Designing an antibody against ribosomal protein eL18

A tyrosine sits on a helix among acidic side chains and lysines, marking the site addressed here on large ribosomal subunit protein eL18 from Candidatus Thermoplasmatota. The binder is an antibody Fv. Every structure and outcome below comes from a prediction model, and no binding was measured.

Target sequence: MKKSNPQITELIDYLYESAEKHGADIWKAVAKKLEKPSRNWAEVNVEKIAKHLNEGETALVTGKVLGDGIASKMEVAAINFSEQARKKIEEAGGKCYSLREIVDKNPKGKGIRIIGG

Starting antibody: VH: EVQLQESGPSLVKPSQTLSLTCSVTGDINNLEKYSWIRKFPGNKLEYMGYIYSDGTTYYHPSLKSRISITRDTSKNQYYLQLNSVTTEDTATYYCASYGDYVWGAGTTVTVSS VL: DIVLTQSPATLSVTPGDSVSLSCRASQSIENFLHWYQQKSHESPRLLIKYAKRLVSGIPSRFSGSGSGTDFTLSINSVETEDFGMYFCQQRYQKPPTFGGGTKLEIK

Structure prediction before any mutation:
């Protein structure tokens, strides 16, 4: 198994610790997905997120959000956002979060939907 | 680099309260969790509990009625209090931090009349 | 409580030998298994986290494998500084628990 970038391994450790601290199994699930090689991480366009996200939910992408298609007013957490993706989400009145930020904001993971590629 | 050092009495009488201090020095940035673990004669390890920097605690169910773990953030010290001890509490006590990556040297406590 | 059974209790080897230490869980703990080393008169030291992730600064001769219920710590070409006690720990569910340990000693 390939050694990950230190920033990523620190994030994975933070997710596991947060799952234990808050009794929130979603952070364990996210961490496990990030242990895959980064080339196998999700890449998801804003339109797919908009189609799959229920009202009141926050989307979590274990990878990168891309800007193809039409975004909606939605809150999205991911490893990274393309410039186009961030612009479309913010212009639609939504918000982009890092994974660290969404864990801090929503420690129990209520209303978070993991969306894959 | 982070260092932990346990201190307290080496001998406690039954029915008394065992009080130990964990002093933390070094680069303590990003430390969130401080644990107490004890090792009984015969090398059996027991996870006693922990405290997070925000005050969240966890106690082993068998100890919950008589254990308290507290923190003084201004001193970077963490405290274990174990009430109503018996000879079965004789053990080496360790504190640990940094997700249990770093342990102190341990302090041996004997409970005897 | 989740019980961790380590075997063998004692493993006598000559420096240069390769060894494997076993840890078996009473139920699936996925990959939430950690390995510690404790040498005489020293603090425990974390070697492997999450079954397979080598901790920074630990020699590459140490490796971990397994998932679910059966886990192995491997030491390729044991060095004299490797003798001591080895414990596995699960943090899958509370309370966290430890195995009974394996003593690695010189033959």
């Amino acid at each position: 198994m390939k050694k990950s970038n230190p920033q990523i391994t620190e994030l994975i450790d933070y997710l596991y610790e947060s799952a234990e601290k808050h009794g929130a199994d979603i952070w364990k699930a996210v961490a496990k997905k990030l242990e895959k090689p980064s080339r196998n991480w999700a890449e998801v366009n804003v339109e797919k997120i908009a189609k799959h996200l229920n009202e009141g939910e926050t989307a979590l992408v274990t990878g990168k959000v891309l800007g193809d298609g039409i975004a909606s007013k939605m809150e999205v957490a991911a490893i990274n956002f393309s410039e186009q993706a961030r612009k479309k989400i913010e212009e639609a009145g939504g918000k982009c979060y890092s994974l660290r930020e969404i864990v801090d904001k929503n420690p129990k993971g209520k209303g978070i939907r993991i969306i894959g590629g | 680099e982070v260092q932990l050092q346990e201190s307290g009495p080496s001998l406690v009488k039954p029915s008394q309260t065992l009080s130990l201090t964990c002093s933390v020095t070094g680069d303590i940035n990003n430390l969130e969790k401080y644990s107490w673990i004890r090792k009984f004669p015969g090398n059996k390890l027991e996870y006693m509990g922990y405290i997070y920097s925000d005050g969240t605690t966890y106690y082993h169910p068998s100890l919950k009625s008589r254990i308290s773990i507290t923190r003084d953030t201004s001193k970077n010290q963490y405290y274990l209090q174990l009430n109503s001890v018996t000879t079965e509490d004789t053990a080496t006590y360790y504190c640990a931090s940094y997700g249990d990556y770093v342990w102190g040297a341990g302090t041996t406590v004997t409970v005897s009349s | 409580d989740i019980v961790l059974t380590q075997s063998p209790a004692t493993l006598s080897v000559t420096p240069g030998d390769s060894v494997s230490l076993s840890c078996r869980a009473s139920q699936s703990i996925e990959n939430f298994l950690h390995w510690y080393q404790q040498k005489s008169h020293e603090s425990p030291r974390l070697l492997i986290k999450y079954a397979k992730r080598l901790v920074s600064g630990i020699p590459s001769r140490f490796s971990g494998s397994g998932s679910g219920t059966d886990f192995t710590l491997s030491i390729n070409s044991v060095e004299t500084e490797d003798f001591g006690m080895y414990f596995c720990q699960q943090r899958y569910q509370k309370p966290p628990t430890f195995g009974g340990g394996t003593k690695l000693e010189i033959k």

Numbering is sequential along each chain, rather than following an antibody scheme. H: and L: mark the heavy and light chains, and residues without a prefix belong to the target. Each candidate is compared with the parent sequence, the best design so far.

At the start, the light chain surrounds that tyrosine, Y16, and forms salt bridges with D13, E17, E20 and K32. The heavy chain meets D13, E17, E20 and K21.

What happens with H:Y50I/H:T56F/L:Y50P? In CDR-H2, H:Y50 grazes E20 and H:T56 grazes K21, while L:Y50 in CDR-L2 rests against Y16. The candidate ranks far lower, and the model cannot place it with confidence. Proline removes a ring from beside Y16 and constrains the backbone, a plausible cause, though three simultaneous changes leave the blame uncertain.

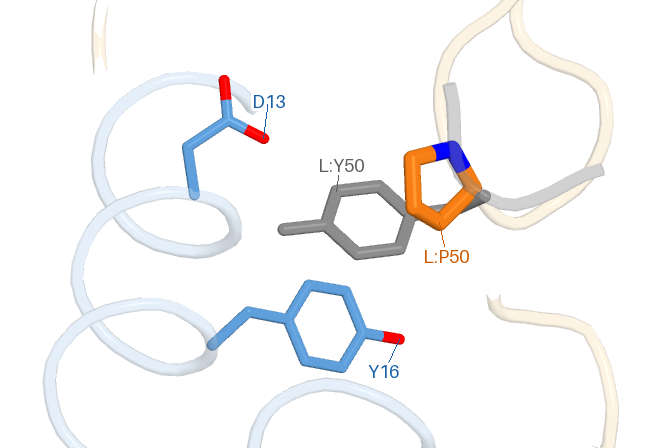
L:Y50P overlaid on the parent's pose near D13 and Y16, with the old side chain gray, the new one orange and target residues blue. These views use one predicted model apiece and draw its polar contacts as dashes; the description keeps to bonds found in a majority of the models.

How does the charge reversal H:K33E fare? This CDR-H1 lysine forms salt bridges with E17 and E20. The predicted loss is large, and no reliable pose emerges. A glutamate here would face two other carboxylates, so repulsion probably replaces attraction.

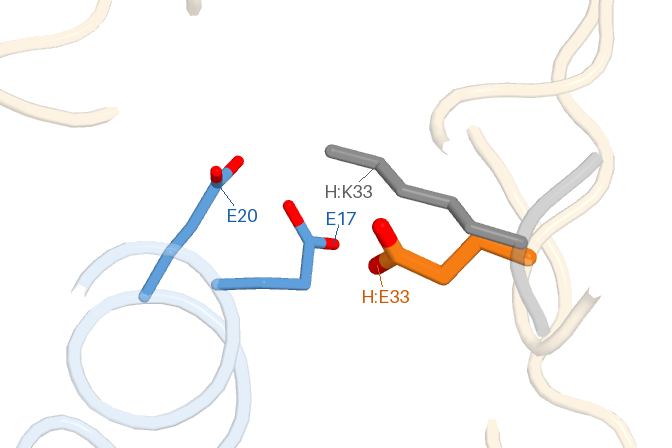
H:K33E overlaid on the parent's pose beside E17 and E20.

What about H:K33L/H:Y52W/L:F32L? Besides that same lysine, it replaces H:Y52 in CDR-H2, which hydrogen-bonds to E17 and leans on K21, and L:F32 in CDR-L1, which lies against Y16 and K28. The ranking hardly moves, and the parent stays. H:L33 makes no lasting contact, H:W52 keeps only K21, and L:L32 keeps both partners. L:R91 loses E17, but H:Y98 now touches it, L:E30 pairs with K28, and L:N31 hydrogen-bonds to Y16. Gains may offset losses, and a neutral residue at H:33 seems easier to accommodate than an acid.

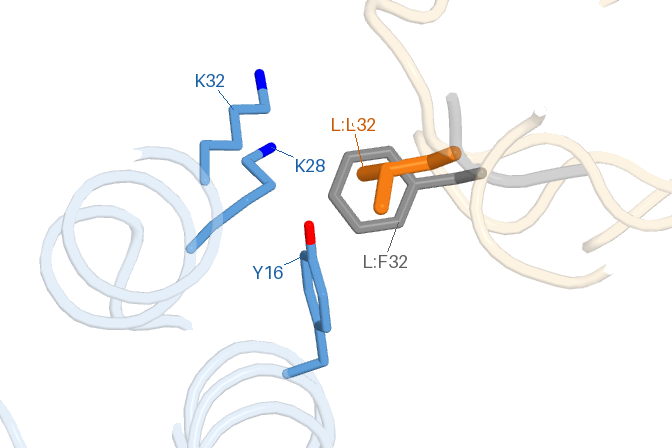
L:F32L with Y16, K28 and K32.

Where does H:E32R/H:Y98I/L:F32L land? H:E32 in CDR-H1 only brushes Y14, H:Y98 in CDR-H3 has no stable partner, and L:F32 lies against Y16 and K28. This candidate outperforms the parent by a wide margin in silico and replaces it. H:R32 lies along Y14 and forms a salt bridge with E17, while H:I98 stays out of contact. L:L32 keeps its partners, and the L:E30 link to K28 and L:N31 link to Y16 appear again. H:K33 loses both salt bridges, and L:R91 loses the one to E17. Since L:F32L also appeared in the preceding tie, the arginine is an appealing explanation: it turns an acid near E17 into a countercharge. No candidate isolates it, however.

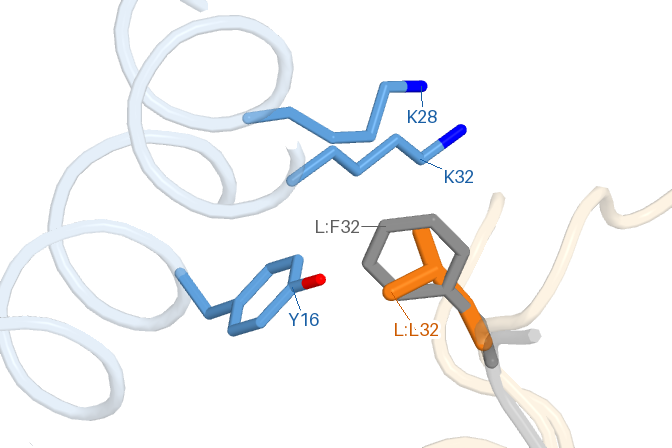
L:F32L among Y16, K28 and K32.

Does L:V55E make a difference? This CDR-L2 valine has no persistent contact with the target. The result is essentially level, and the change is not kept. Glutamate finds no partner either, probably because it lies too far away.

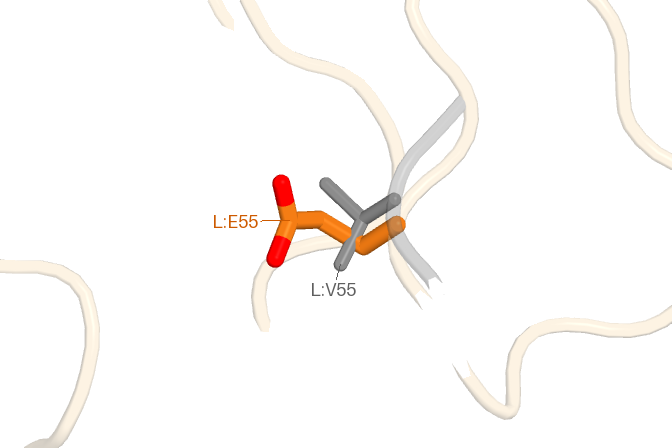
L:V55E, with no target residue near enough to draw.

What follows from H:T56E/L:N31M/L:Y50N? In the parent, H:T56 rests on K21, L:N31 in CDR-L1 hydrogen-bonds to Y16 and E35, and L:Y50 lies against Y16. The combination is predicted to weaken binding. H:E56 touches K21 without forming a salt bridge, L:N50 still meets Y16, and L:M31 loses contact. L:R53 also lets go of E35, though H:K33 regains E20. Methionine cannot reproduce the amide's hydrogen bonds, and asparagine offers Y16 less surface than a ring, so either may contribute.

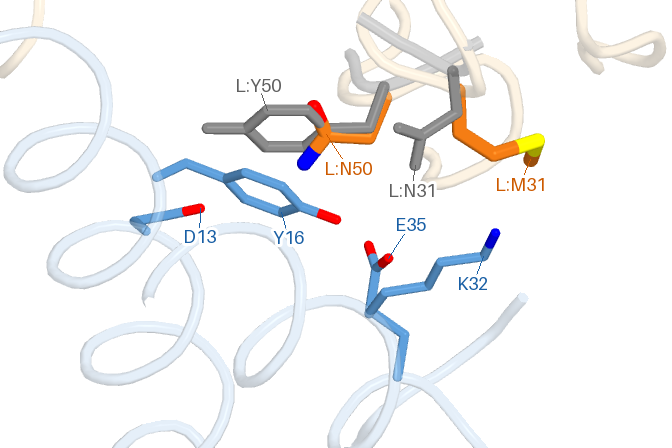
L:Y50N and L:N31M with D13, Y16, K32 and E35.

How does L:Y92N compare? The tyrosine, in CDR-L3, makes only glancing contact with K28. The candidate ranks higher and becomes the parent sequence. Asparagine hydrogen-bonds to K28, probably because its short side chain puts an acceptor where the lysine can reach it. This time the gain belongs to a single change.

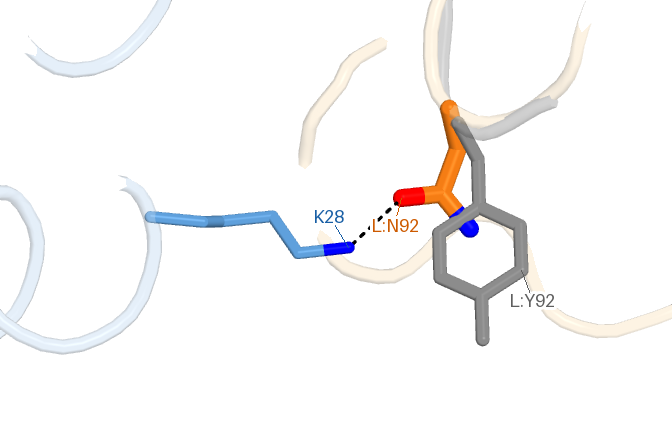
L:Y92N beside K28.

What comes of rearranging CDR-H2 with H:Y50W/H:Y52S/H:T56L? H:Y50 skims E20 and K21, H:Y52 lies against E17 and K21 and hydrogen-bonds to E17, and H:T56 rests on K21. The candidate underperforms in silico. H:W50 and H:L56 both contact K21, and H:K33 pairs with E20, but H:S52 loses E17 and scarcely reaches K21. The neighbors may be unable to make up for the missing ring at H:52.

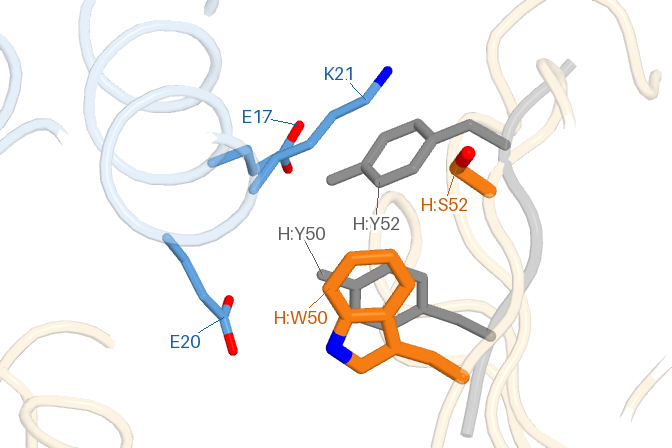
H:Y52S and H:Y50W with E17, E20 and K21.

And H:Y50D/H:Y52D/L:L32V? The same two tyrosines face E17, E20 and K21, while L:L32 sits against Y16 and K28. The predicted loss is large, with no dependable pose. Although aspartate could in principle pair with K21, these changes strip away two rings and bring acids toward two glutamates, which probably matters more. The shorter valine's share is unknown.

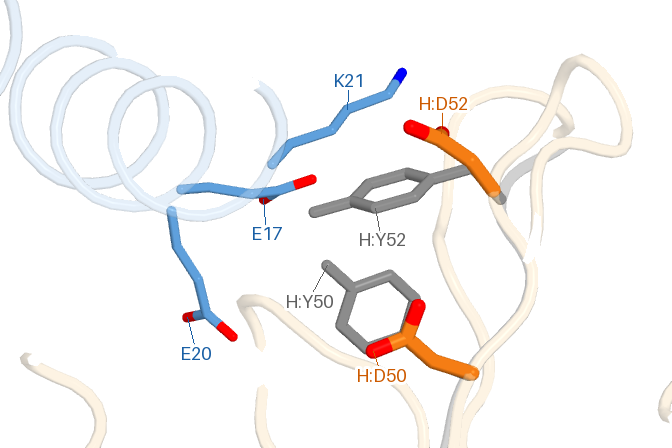
H:Y52D and H:Y50D overlaid on the parent's pose near E17, E20 and K21.

What does H:Y34P/H:Y52W/L:K94L do? H:Y34 in CDR-H1 has no regular target contact, and H:Y52 meets E17 and K21. L:K94 in CDR-L3 lies against E20 and hydrogen-bonds to its backbone. The candidate ranks much lower, and its placement is uncertain. Tryptophan at H:52 was tolerated earlier, so suspicion falls on proline distorting the end of CDR-H1 or on the loss of the lysine at E20.

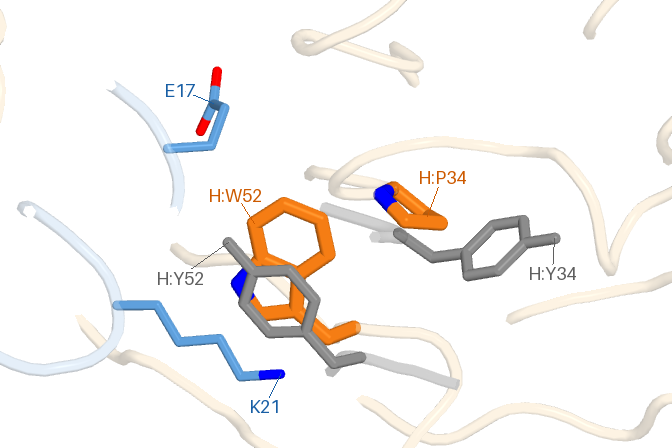
H:Y52W and H:Y34P with E17 and K21.

How does the related H:Y34L/H:Y52W/L:N31H perform? It alters the same two heavy-chain tyrosines, along with L:N31, which in this parent hydrogen-bonds to Y16. It is predicted to weaken binding. Yet H:W52 lies against E17 and K21, L:H31 hydrogen-bonds to Y16 and E35 and touches K32, and H:Y50 gains a bond to E20. The hydrogen bond from H:52 to E17 goes, as does H:T56's contact with K21. These contacts do not clearly explain the loss. H:L34 remains away from the target but might alter the support for its loop.

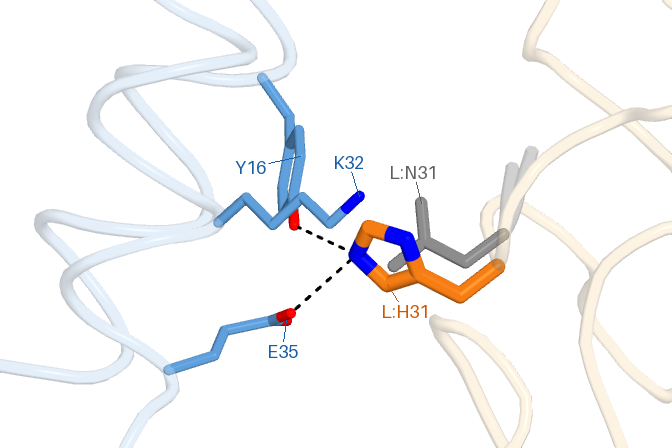
L:N31H with Y16, K32 and E35.

What is the effect of the conservative change L:R91K? This CDR-L3 arginine forms a salt bridge with E20. The candidate ranks lower. Lysine hardly reaches E20, and new contacts to that glutamate from H:K33, H:Y50 and H:Y52 do not compensate. Charge alone seems insufficient, with arginine's length and broad guanidinium group probably providing the fit.

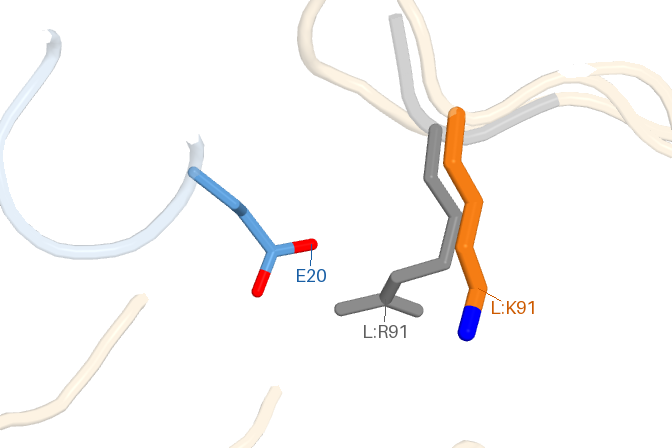
L:R91K beside E20.

What if H:Y52K is made alone? The tyrosine hydrogen-bonds to E17 and lies against both E17 and K21. The candidate underperforms severely in silico and yields no trustworthy pose. Lysine might attract E17, but it gives up the flat ring and puts a positive charge beside K21, and both effects could hurt.

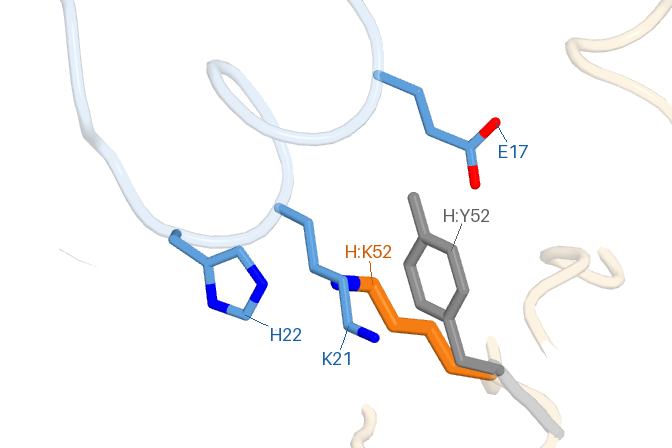
H:Y52K overlaid on the parent's pose near E17, K21 and H22.

How does H:Y52W/H:T56F/L:Q93K turn out? H:Y52 meets E17 and K21, H:T56 rests on K21, and L:Q93 in CDR-L3 has no settled contact. The result is a predicted gain, and all three changes pass into the parent sequence. H:W52 gives up the hydrogen bond but spans Y14, E17 and K21, H:F56 lies against K21, and L:K93 stays free. H:K33 recovers its salt bridge with E17, and H:Y50 hydrogen-bonds to E20. The two rings may cover the helix and the hydrocarbon stem of K21 more fully. Each also appeared in lower-ranking candidates, so any benefit seems to depend on the accompanying residues.

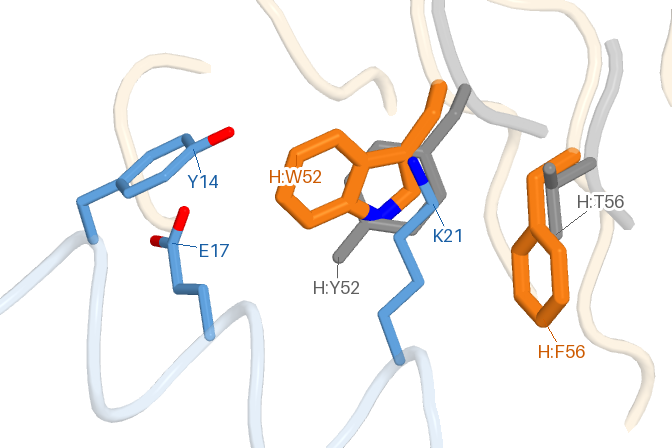
H:Y52W and H:T56F with Y14, E17 and K21.

What happens with H:W52F/L:N31S/L:R91H? The tryptophan spans Y14, E17 and K21, the asparagine hydrogen-bonds to Y16 and E35, and the arginine pairs with E20. The combination is predicted to weaken binding greatly. H:F52 no longer reaches Y14, L:S31 loses both partners, and L:H91 offers E20 a hydrogen bond in place of a salt bridge. H:K33 shifts from E17 to E20. Each replacement is smaller, and their lost reach probably adds up.

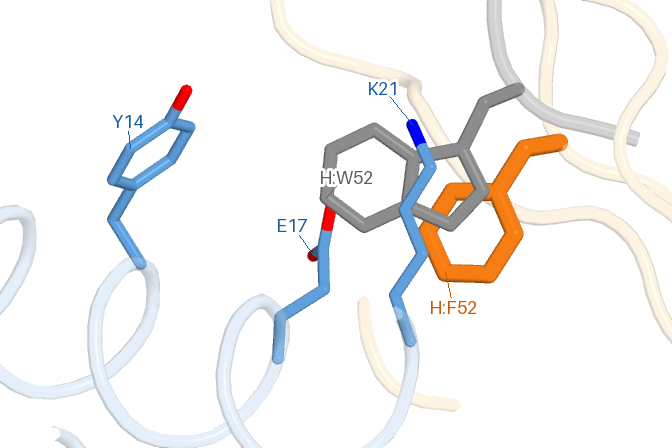
H:W52F with Y14, E17 and K21.

Does H:D100G matter? This CDR-H3 aspartate makes no sustained contact with the target. The candidate ranks about level, and the parent stays. Glycine makes no contact either, suggesting that removing an acid achieves little this far from the target.

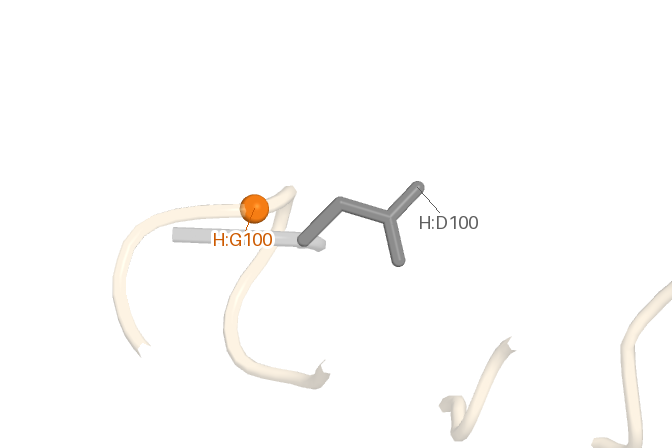
H:D100G, with no target residue close enough to show.

What about H:I28L, at a CDR-H1 position that also lacks a stable partner? The prediction is practically unchanged, and isoleucine is retained. Leucine likewise stays off the target, as might be expected for so similar a side chain.

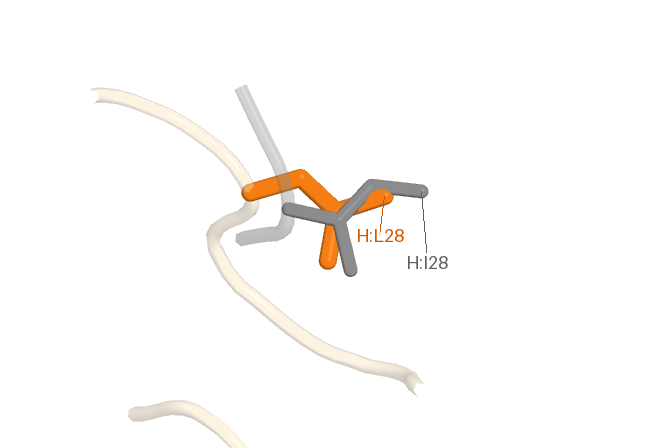
H:I28L, with no target residue within drawing range.

The best design overall carries H:E32R/H:Y52W/H:T56F/H:Y98I/L:F32L/L:Y92N/L:Q93K. It ranks far above the start, and its interface is predicted with confidence.

Final antibody: VH: EVQLQESGPSLVKPSQTLSLTCSVTGDINNLRKYSWIRKFPGNKLEYMGYIWSDGFTYYHPSLKSRISITRDTSKNQYYLQLNSVTTEDTATYYCASIGDYVWGAGTTVTVSS VL: DIVLTQSPATLSVTPGDSVSLSCRASQSIENLLHWYQQKSHESPRLLIKYAKRLVSGIPSRFSGSGSGTDFTLSINSVETEDFGMYFCQQRNKKPPTFGGGTKLEIK

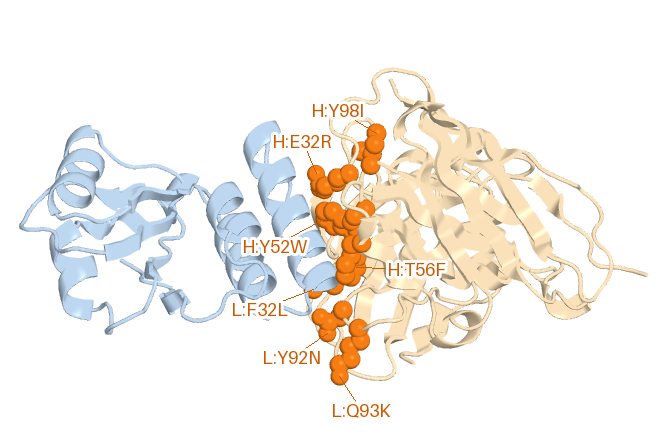
The whole final complex, with the target pale blue, the binder pale orange and side chains that differ from the start as orange spheres.

For this target, the predictions favor positive side chains along the acidic stretch of the helix. L:K49 and L:R53 meet D13, H:R32 and H:K33 meet E17, and L:R91 and L:K94 meet E20. At L:91, arginine is preferred to lysine. H:R32 also lies near the target's R100, a like charge that deserves attention.

They also favor rings along the helix: a large aromatic at H:52 across Y14, E17 and K21, with H:F56 at K21, H:Y50 at E20 and L:Y50 at Y16. Acids have a place opposite the target's lysines, with H:D54 at K21 and L:E30 at K28 and K32. Asparagines supply hydrogen bonds from L:31 to Y16 and E35 and from L:92 to K28, where L:L32 adds nonpolar contact.

The predictions argue against an acid at H:33, a small or charged residue at H:52, and shorter side chains at L:91. With less certainty, because they came only in combinations, they also disfavor prolines in these loops and replacements of L:N31 or H:Y34. Single changes at positions out of the target's reach offer little predicted return.